User: The target is a carrier domain-containing protein from unclassified Gammaproteobacteria.

Target sequence: MKIEELINLVNATLPEEITISAETDLVDDLGFDSLKYIDLVVMLENEYGIIIAEEKLSKIRTIKHLHEACLELA

Starting nanobody, numbered sequentially along the chain: EVQLVESGGGLVQPGGSLRLSCAASGFTSFLGVMAWFRQAPGKEREGVSGIDLFNGKAYYADSVKGRFTISSDNAKNTVYLQMNSLRPEDTAVYYCARQRLGGGWSPSEGAYDYWGKGTLVTVSS

Predicted starting complex, target first:
């Protein structure tokens, strides 16, 4: 999965289009709460057929962190 | 094994303060809301306050807004409830609850997967 594909998927969940980069923070920049974050994770898992381990989920804050977690599971 | 252990309950005069703690153990990594519920004698358990562990946002029932403050120390897996300006109607057993994965704040006990045994708070002269 390319980071651009991840960015497009994340942007599709937002009420308006926002410029998103690898450094974009899910909480500080996008305003995610636990519910929104888990919904995004489930959508990614279903779309790409992956499972992100529970112990990694609370350590992810940026798009880059999320992308790296997805790549580790290829 | 997952455990939630409440502490800090006791007897206090009206207008007084207490600080409750909820220590969580057995969790590897966790998202969602940790919440406080209370149950007075003869009443249903009601949601009091919650905190989203991912973004730190706090939630309060209208009956306690301005008097209670919830906070978390994620490094210690502990959530606190600072209760100020206590009233006799705040007398209850206070329970800590936690969602397994994720979810939003809910005052409904059905939204929570893990529960502590409770700590008694008595507000009386």
């Amino acid at each position: 999965m390319k980071i651009e594909e991840l960015i497009n998927l994340v942007n599709a969940t937002l009420p308006e289009e926002i410029t998103i980069s690898a450094e974009t923070d899910l909480v500080d920049d996008l305003g995610f709460d636990s519910l929104k974050y888990i919904d995004l994770v489930v959508m990614l898992e279903n779309e790409y057929g992956i499972i992100i381990a529970e112990e990694k989920l609370s350590k992810i804050r940026t798009i880059k962190h999320l992308h790296e977690a997805c790549l580790e599971l290829a | 094994e997952v455990q939630l252990v409440e502490s800090g309950g006791g007897l206090v005069q009206p207008g007084g303060s207490l600080r409750l703690s909820c220590a969580a153990s057995g969790f590897t990594s966790f998202l969602g809301v940790m919440a406080w519920f209370r149950q007075a004698p003869g009443k249903e358990r009601e949601g009091v306050s919650g905190i989203d562990l991912f973004n730190g946002k706090a939630y309060y029932a209208d009956s306690v807004k301005g008097r209670f403050t919830i906070s978390s120390d994620n490094a210690k897996n502990t959530v606190y409830l600072q209760m100020n300006s206590l009233r006799p109607e705040d007398t209850a057993v206070y329970y800590c609850a936690r969602q397994r994965l994720g979810g939003g704040w809910s005052p409904s006990e059905g939204a929570y997967d893990y529960w502590g045994k409770g700590t008694l708070v008595t507000v009386s002269s």

Reply: Every structure described here, and every gain, loss or lack of change, is a computed estimate and not a measurement.

User: The first trial changes the binder's phenylalanine 54 to tyrosine and asparagine 55 to threonine, both in CDR2. What happens?

Reply: The pair is predicted to diminish binding. In the starting design, Phe54 rests against the target's Val27, Phe32, Asp33, Ser34 and Tyr37, while Asn55 touches Val27 and Asp33 and hydrogen bonds to the backbone of Phe32. The variant has no reliable pose, and either replacement could be responsible. The starting design remains the reference, the best so far.

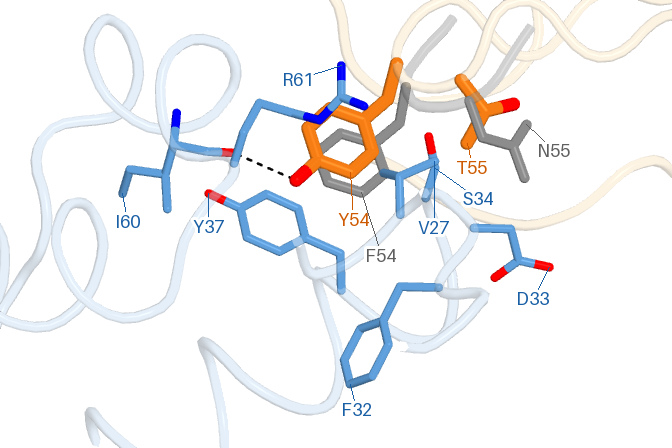
Phenylalanine 54 to tyrosine and asparagine 55 to threonine near the target's Val27, Phe32, Asp33, Ser34 and Tyr37, with old side chains gray, new ones orange and target residues blue. In every panel, a dashed line is a polar contact in that particular model; the text goes by what most predictions agree on, which may be fewer bonds.

User: What about glycine 32 to aspartate, in CDR1?

Reply: This is expected to hurt, so the glycine stays. The binder's Gly32 hydrogen bonds through its backbone to the target's Ser34, and with aspartate the complex cannot be placed with confidence. Such a close backbone approach may leave little room for a side chain, especially a charged one.

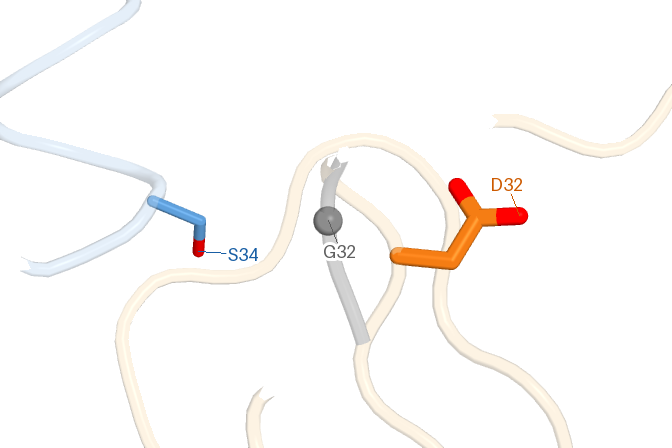
Glycine 32 to aspartate, with the target's Ser34.

User: And phenylalanine 30 to leucine, in the same loop?

Reply: Predicted binding is about the same. Phe30 only grazes the target's Ser58, whereas leucine settles against it and forms a backbone hydrogen bond. The binder's Thr28 also meets the target's Glu55. These added contacts bring no clear benefit, and the reference is unchanged.

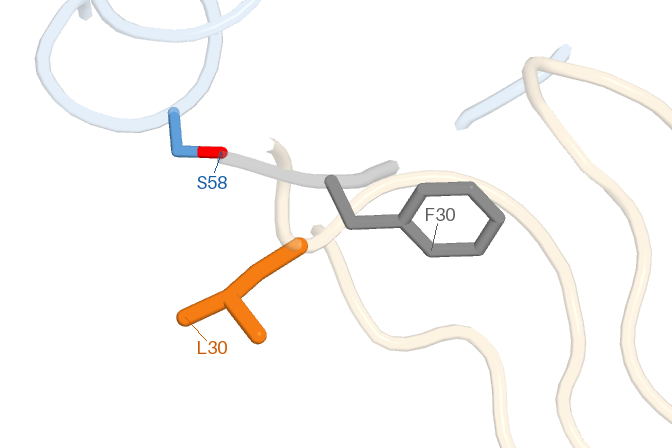
Phenylalanine 30 to leucine, beside the target's Ser58.

User: How does phenylalanine 54 to glutamate fare?

Reply: It is a large predicted loss and is dropped. The ring that covers the target's Val27, Phe32 and Tyr37 is gone, and no dependable pose emerges. Glutamate probably suits this patch poorly because it brings a negative charge among hydrophobic groups and close to the target's Asp33.

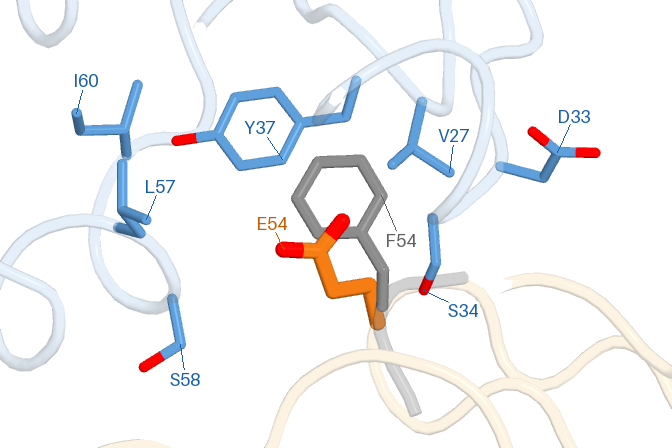
Phenylalanine 54 to glutamate, with the variant laid onto the earlier design's pose near the target's Val27, Asp33, Ser34 and Tyr37.

User: What does aspartate 52 to asparagine do in CDR2?

Reply: It makes a far poorer predicted binder, so Asp52 is kept. The aspartate sits near the target's Asp33, a like charge, so neutralizing it might seem attractive. But it also hydrogen bonds to both the backbone and side chain of the target's Ser34, and the asparagine variant has no trustworthy pose. The carboxylate may be the better hydrogen bond acceptor here, by enough to outweigh the repulsion.

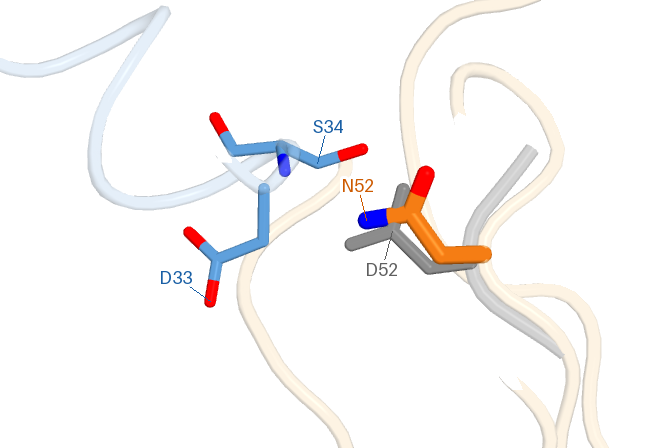
Aspartate 52 to asparagine, with the variant laid onto the earlier design's pose beside the target's Asp33 and Ser34.

User: Next is leucine 31 to isoleucine, in CDR1. What is the outcome?

Reply: This replacement is predicted to boost binding. Leucine lies against the target's Tyr37, Ile38 and Leu57; isoleucine keeps Tyr37 and Ile38 and trades Leu57 for Ser34. The binder's Thr28 also picks up the target's Glu55. Both side chains are hydrophobic and equal in size, so branching nearer the backbone may simply fit this helical surface better. The Ile31 design becomes the reference.

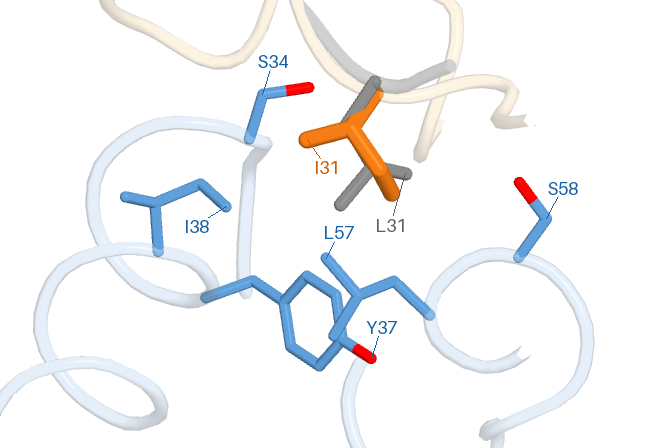
Leucine 31 to isoleucine, among the target's Ser34, Tyr37, Ile38, Leu57 and Ser58.

User: On that reference, what about phenylalanine 54 to tryptophan?

Reply: The prediction shows no real change. The larger ring keeps most of phenylalanine's partners, gives up the target's Ser34, reaches Leu26 and Arg61, and hydrogen bonds to the backbone of Ile60. Elsewhere, the binder's Ile31 gains the target's Ser58, while Thr28 loses Glu55. The site appears to accept extra bulk without rewarding it, and Phe54 stays.

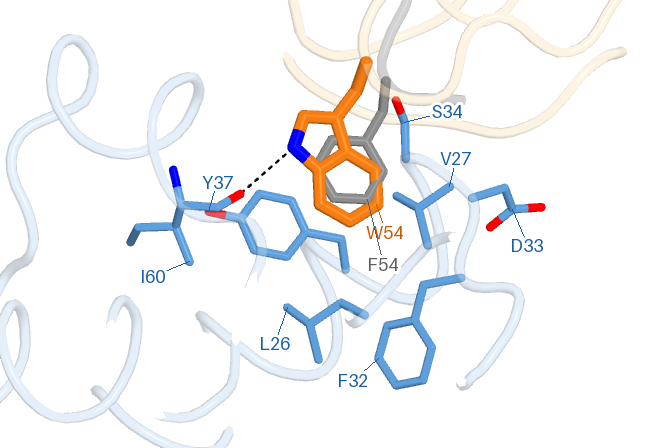
Phenylalanine 54 to tryptophan, with the target's Leu26, Val27, Phe32, Asp33, Ser34, Tyr37 and Ile60.

User: In CDR3, what comes of proline 107 to aspartate together with serine 108 to proline?

Reply: Together they leave predicted binding about level. Neither position has a lasting contact with the target, before or after. The binder's Phe30 gains the target's Leu57 but loses its backbone hydrogen bond to Ser58, and the binder's Thr28 and Leu101 part from Glu55 and Glu54, respectively. Neither replacement is carried forward.

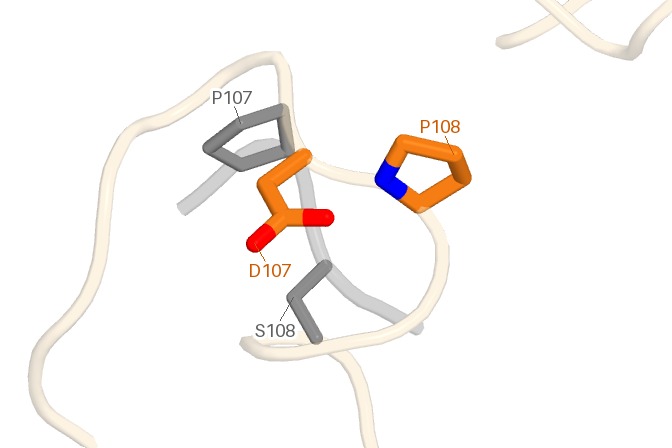
Proline 107 to aspartate and serine 108 to proline, with no target residue close enough to be drawn.

User: How about asparagine 55 to valine?

Reply: That is expected to hurt badly, and the reference stands. Valine cannot reproduce asparagine's side-chain hydrogen bonding beside the target's Val27, Phe32 and Asp33, and the variant's pose is uncertain. Like the threonine in the first trial, valine branches close to the backbone, which might also be awkward for this loop.

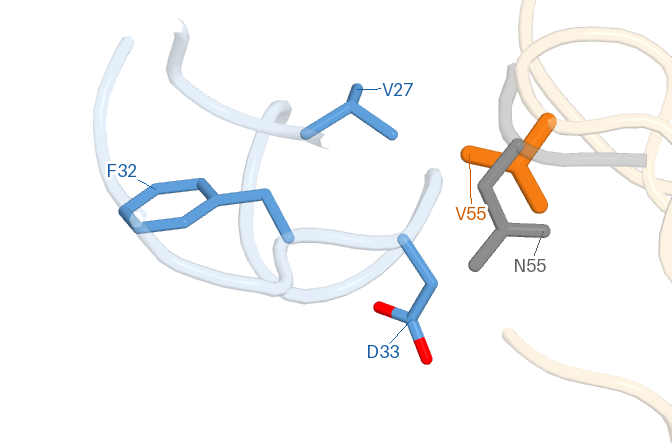
Asparagine 55 to valine, near the target's Val27, Phe32 and Asp33.

User: What happens with phenylalanine 30 to leucine now that Ile31 is present?

Reply: Once again, the predicted effect is neutral. In this reference, Phe30 both leans on the target's Ser58 and forms a backbone hydrogen bond with it. Leucine keeps the bond and loses the snug contact, apparently at little cost. It is not adopted.

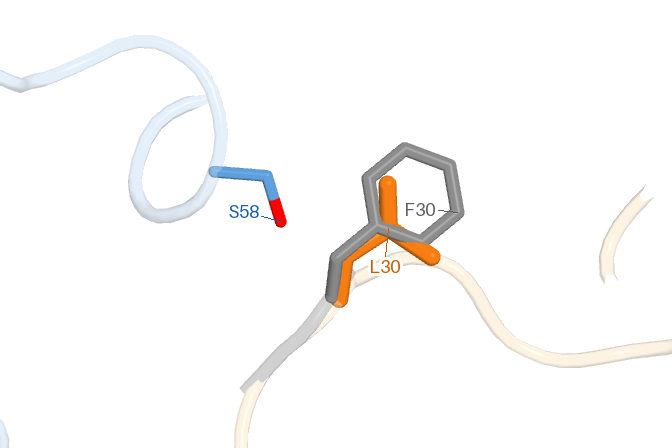
Phenylalanine 30 to leucine in the Ile31 design, with the target's Ser58.

User: And phenylalanine 30 to asparagine?

Reply: Binding is expected to be much the same, so Phe30 remains. Asparagine likewise keeps only the backbone hydrogen bond to the target's Ser58. Since aromatic, aliphatic and polar residues fare alike, this side chain probably contributes little.

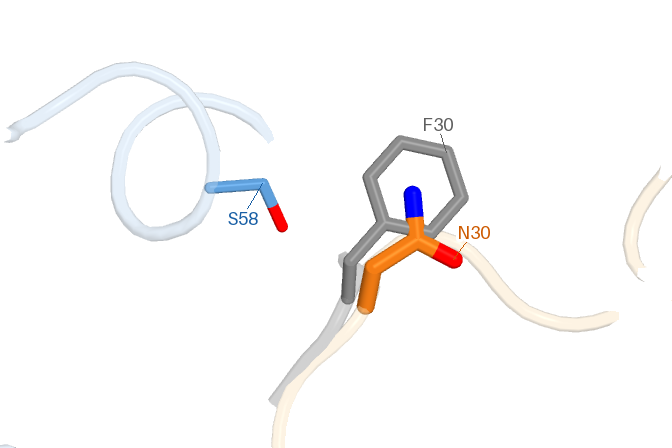
Phenylalanine 30 to asparagine, next to the target's Ser58.

User: What about serine 29 to histidine combined with phenylalanine 54 to leucine?

Reply: The combination is a predicted gain and becomes the reference. His29, like the serine, only brushes the target's Glu54 and Ser58. Leu54 retains the target's Val27, Asp33, Ser34 and Tyr37 but leaves Phe32.

In CDR3, Leu101 gains the target's Ile38 and Leu57, and Gly103 forms a hydrogen bond with the target's Leu35, backbone to backbone. In CDR1, Thr28 loses its hydrogen bond to Glu54 and its contact with Glu55, and Phe30 loses its bond to Ser58. The binder may be settling closer on its CDR3 side, but neither replacement can be credited alone.

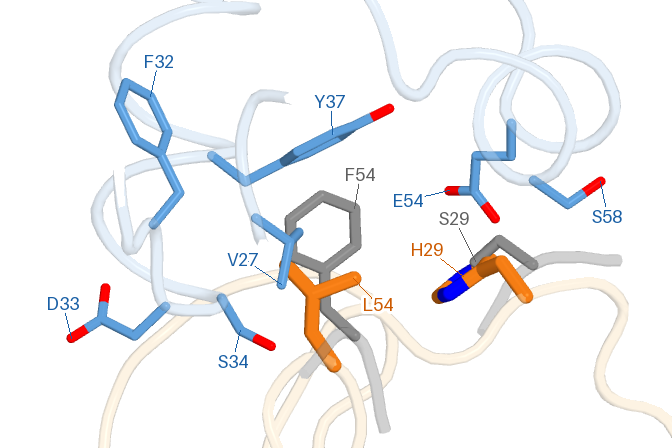
Serine 29 to histidine and phenylalanine 54 to leucine, with the target's Val27, Phe32, Asp33, Ser34, Tyr37, Glu54 and Ser58.

User: How does glycine 104 to alanine do, in CDR3?

Reply: It yields a better predicted binder. Glycine hardly reaches the target's Leu35, whereas alanine's methyl group nestles against it. That small hydrophobic contact plausibly explains the improvement, and alanine may also steady the loop. Ala104 joins the reference.

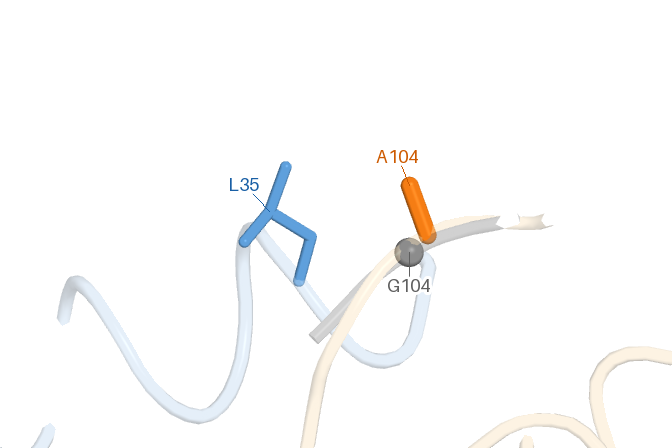
Glycine 104 to alanine, beside the target's Leu35.

User: What follows from histidine 29 to arginine?

Reply: It is predicted to diminish binding sharply, so His29 stays. Histidine skims the target's Glu54 and Ser58, but arginine finds no stable partner, despite the nearby negative charge. The binder's Phe30 gains Ser58, yet Ile31 loses the target's Leu57, Arg100 loses its salt bridge with Glu54, and Leu101 also leaves Glu54. The cost seems to lie in disturbing these other contacts, though how arginine does so is unclear.

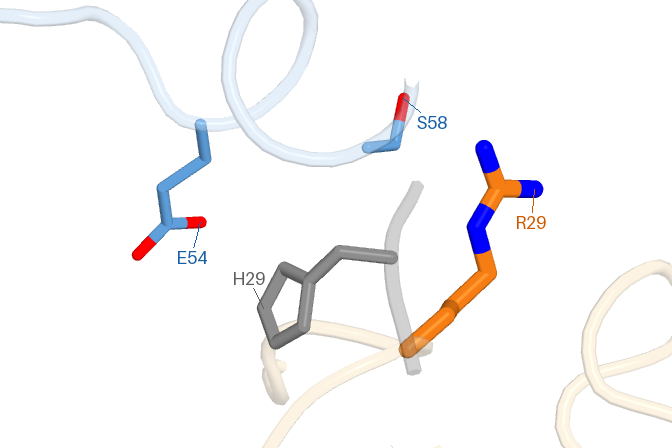
Histidine 29 to arginine, with the target's Glu54 and Ser58.

User: And leucine 101 to glutamine, in CDR3?

Reply: The result is a large predicted loss, and the reference holds. Leu101 fits against the target's Ile38 and Glu54, while glutamine keeps only a glancing touch with Ile38. A polar amide is probably a poor substitute for a hydrophobic side chain on this surface.

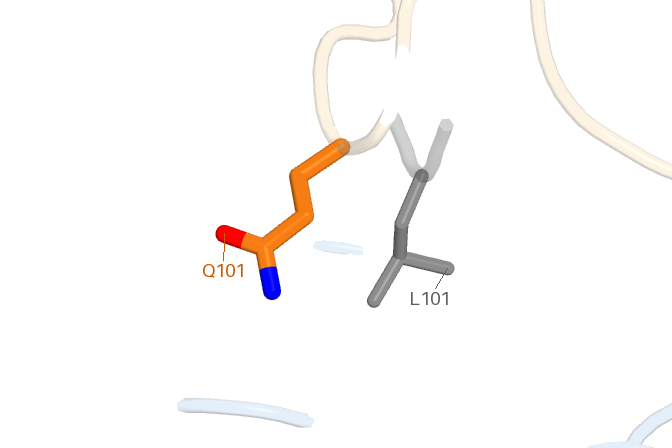
Leucine 101 to glutamine, with the old binder laid onto the new pose and no target residue close enough to be drawn.

User: What about threonine 28 to serine with leucine 101 to isoleucine?

Reply: The pair is expected to make little difference and is not kept. Ser28 touches the target's Glu55 as threonine does in the reference, and Ile101 preserves the contacts with Ile38 and Glu54. Set beside the glutamine result, this suggests that hydrophobic character matters more at position 101 than exact shape.

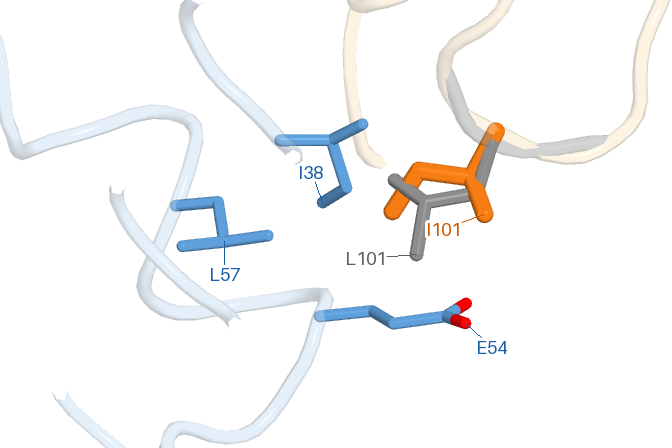
Leucine 101 to isoleucine, with the target's Ile38, Glu54 and Leu57.

User: Which design is best overall?

Reply: It is the one carrying serine 29 to histidine, leucine 31 to isoleucine, phenylalanine 54 to leucine and glycine 104 to alanine. It is a far better predicted binder than the starting design, with a confidently modelled interface.

Final sequence: EVQLVESGGGLVQPGGSLRLSCAASGFTHFIGVMAWFRQAPGKEREGVSGIDLLNGKAYYADSVKGRFTISSDNAKNTVYLQMNSLRPEDTAVYYCARQRLGGAWSPSEGAYDYWGKGTLVTVSS

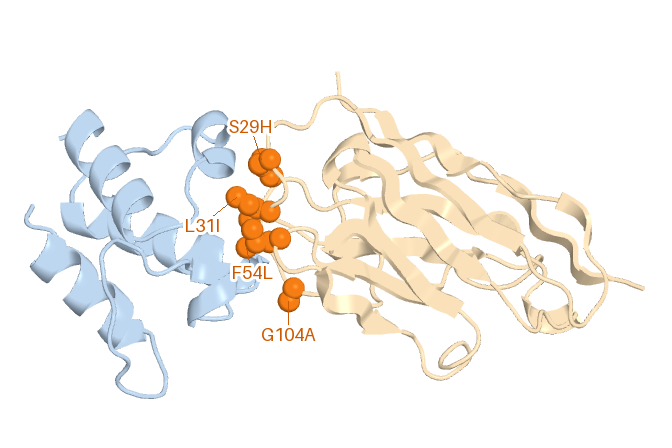
The whole final complex, with the target pale blue, the binder pale orange and the side chains that differ from the start as orange spheres.

User: What does this target want from a binder?

Reply: The predictions favor hydrophobic side chains around a polar anchor at the target's Ser34. The binder's Asp52 and the backbone of Gly32 hydrogen bond to that serine, and Asn55 sits beside the target's Asp33.

Around them, the favored choices are isoleucine at binder position 31, against the target's Ser34, Tyr37 and Leu57, and a hydrophobic residue at 54, against Val27 and Tyr37; leucine serves there and tryptophan is tolerated. In CDR3, they are leucine or isoleucine at 101, against the target's Ile38 and Glu54, and alanine at 104, against Leu35. The binder's Gly103 adds a backbone hydrogen bond to Leu35, and Arg100 a salt bridge to Glu54. Binder positions 30, 107 and 108 appear tolerant of change.

The predictions argue against aspartate at binder position 32, glutamate at 54, valine at 55, glutamine at 101 and arginine at 29, and against swapping Asp52 for asparagine merely because a like charge lies nearby.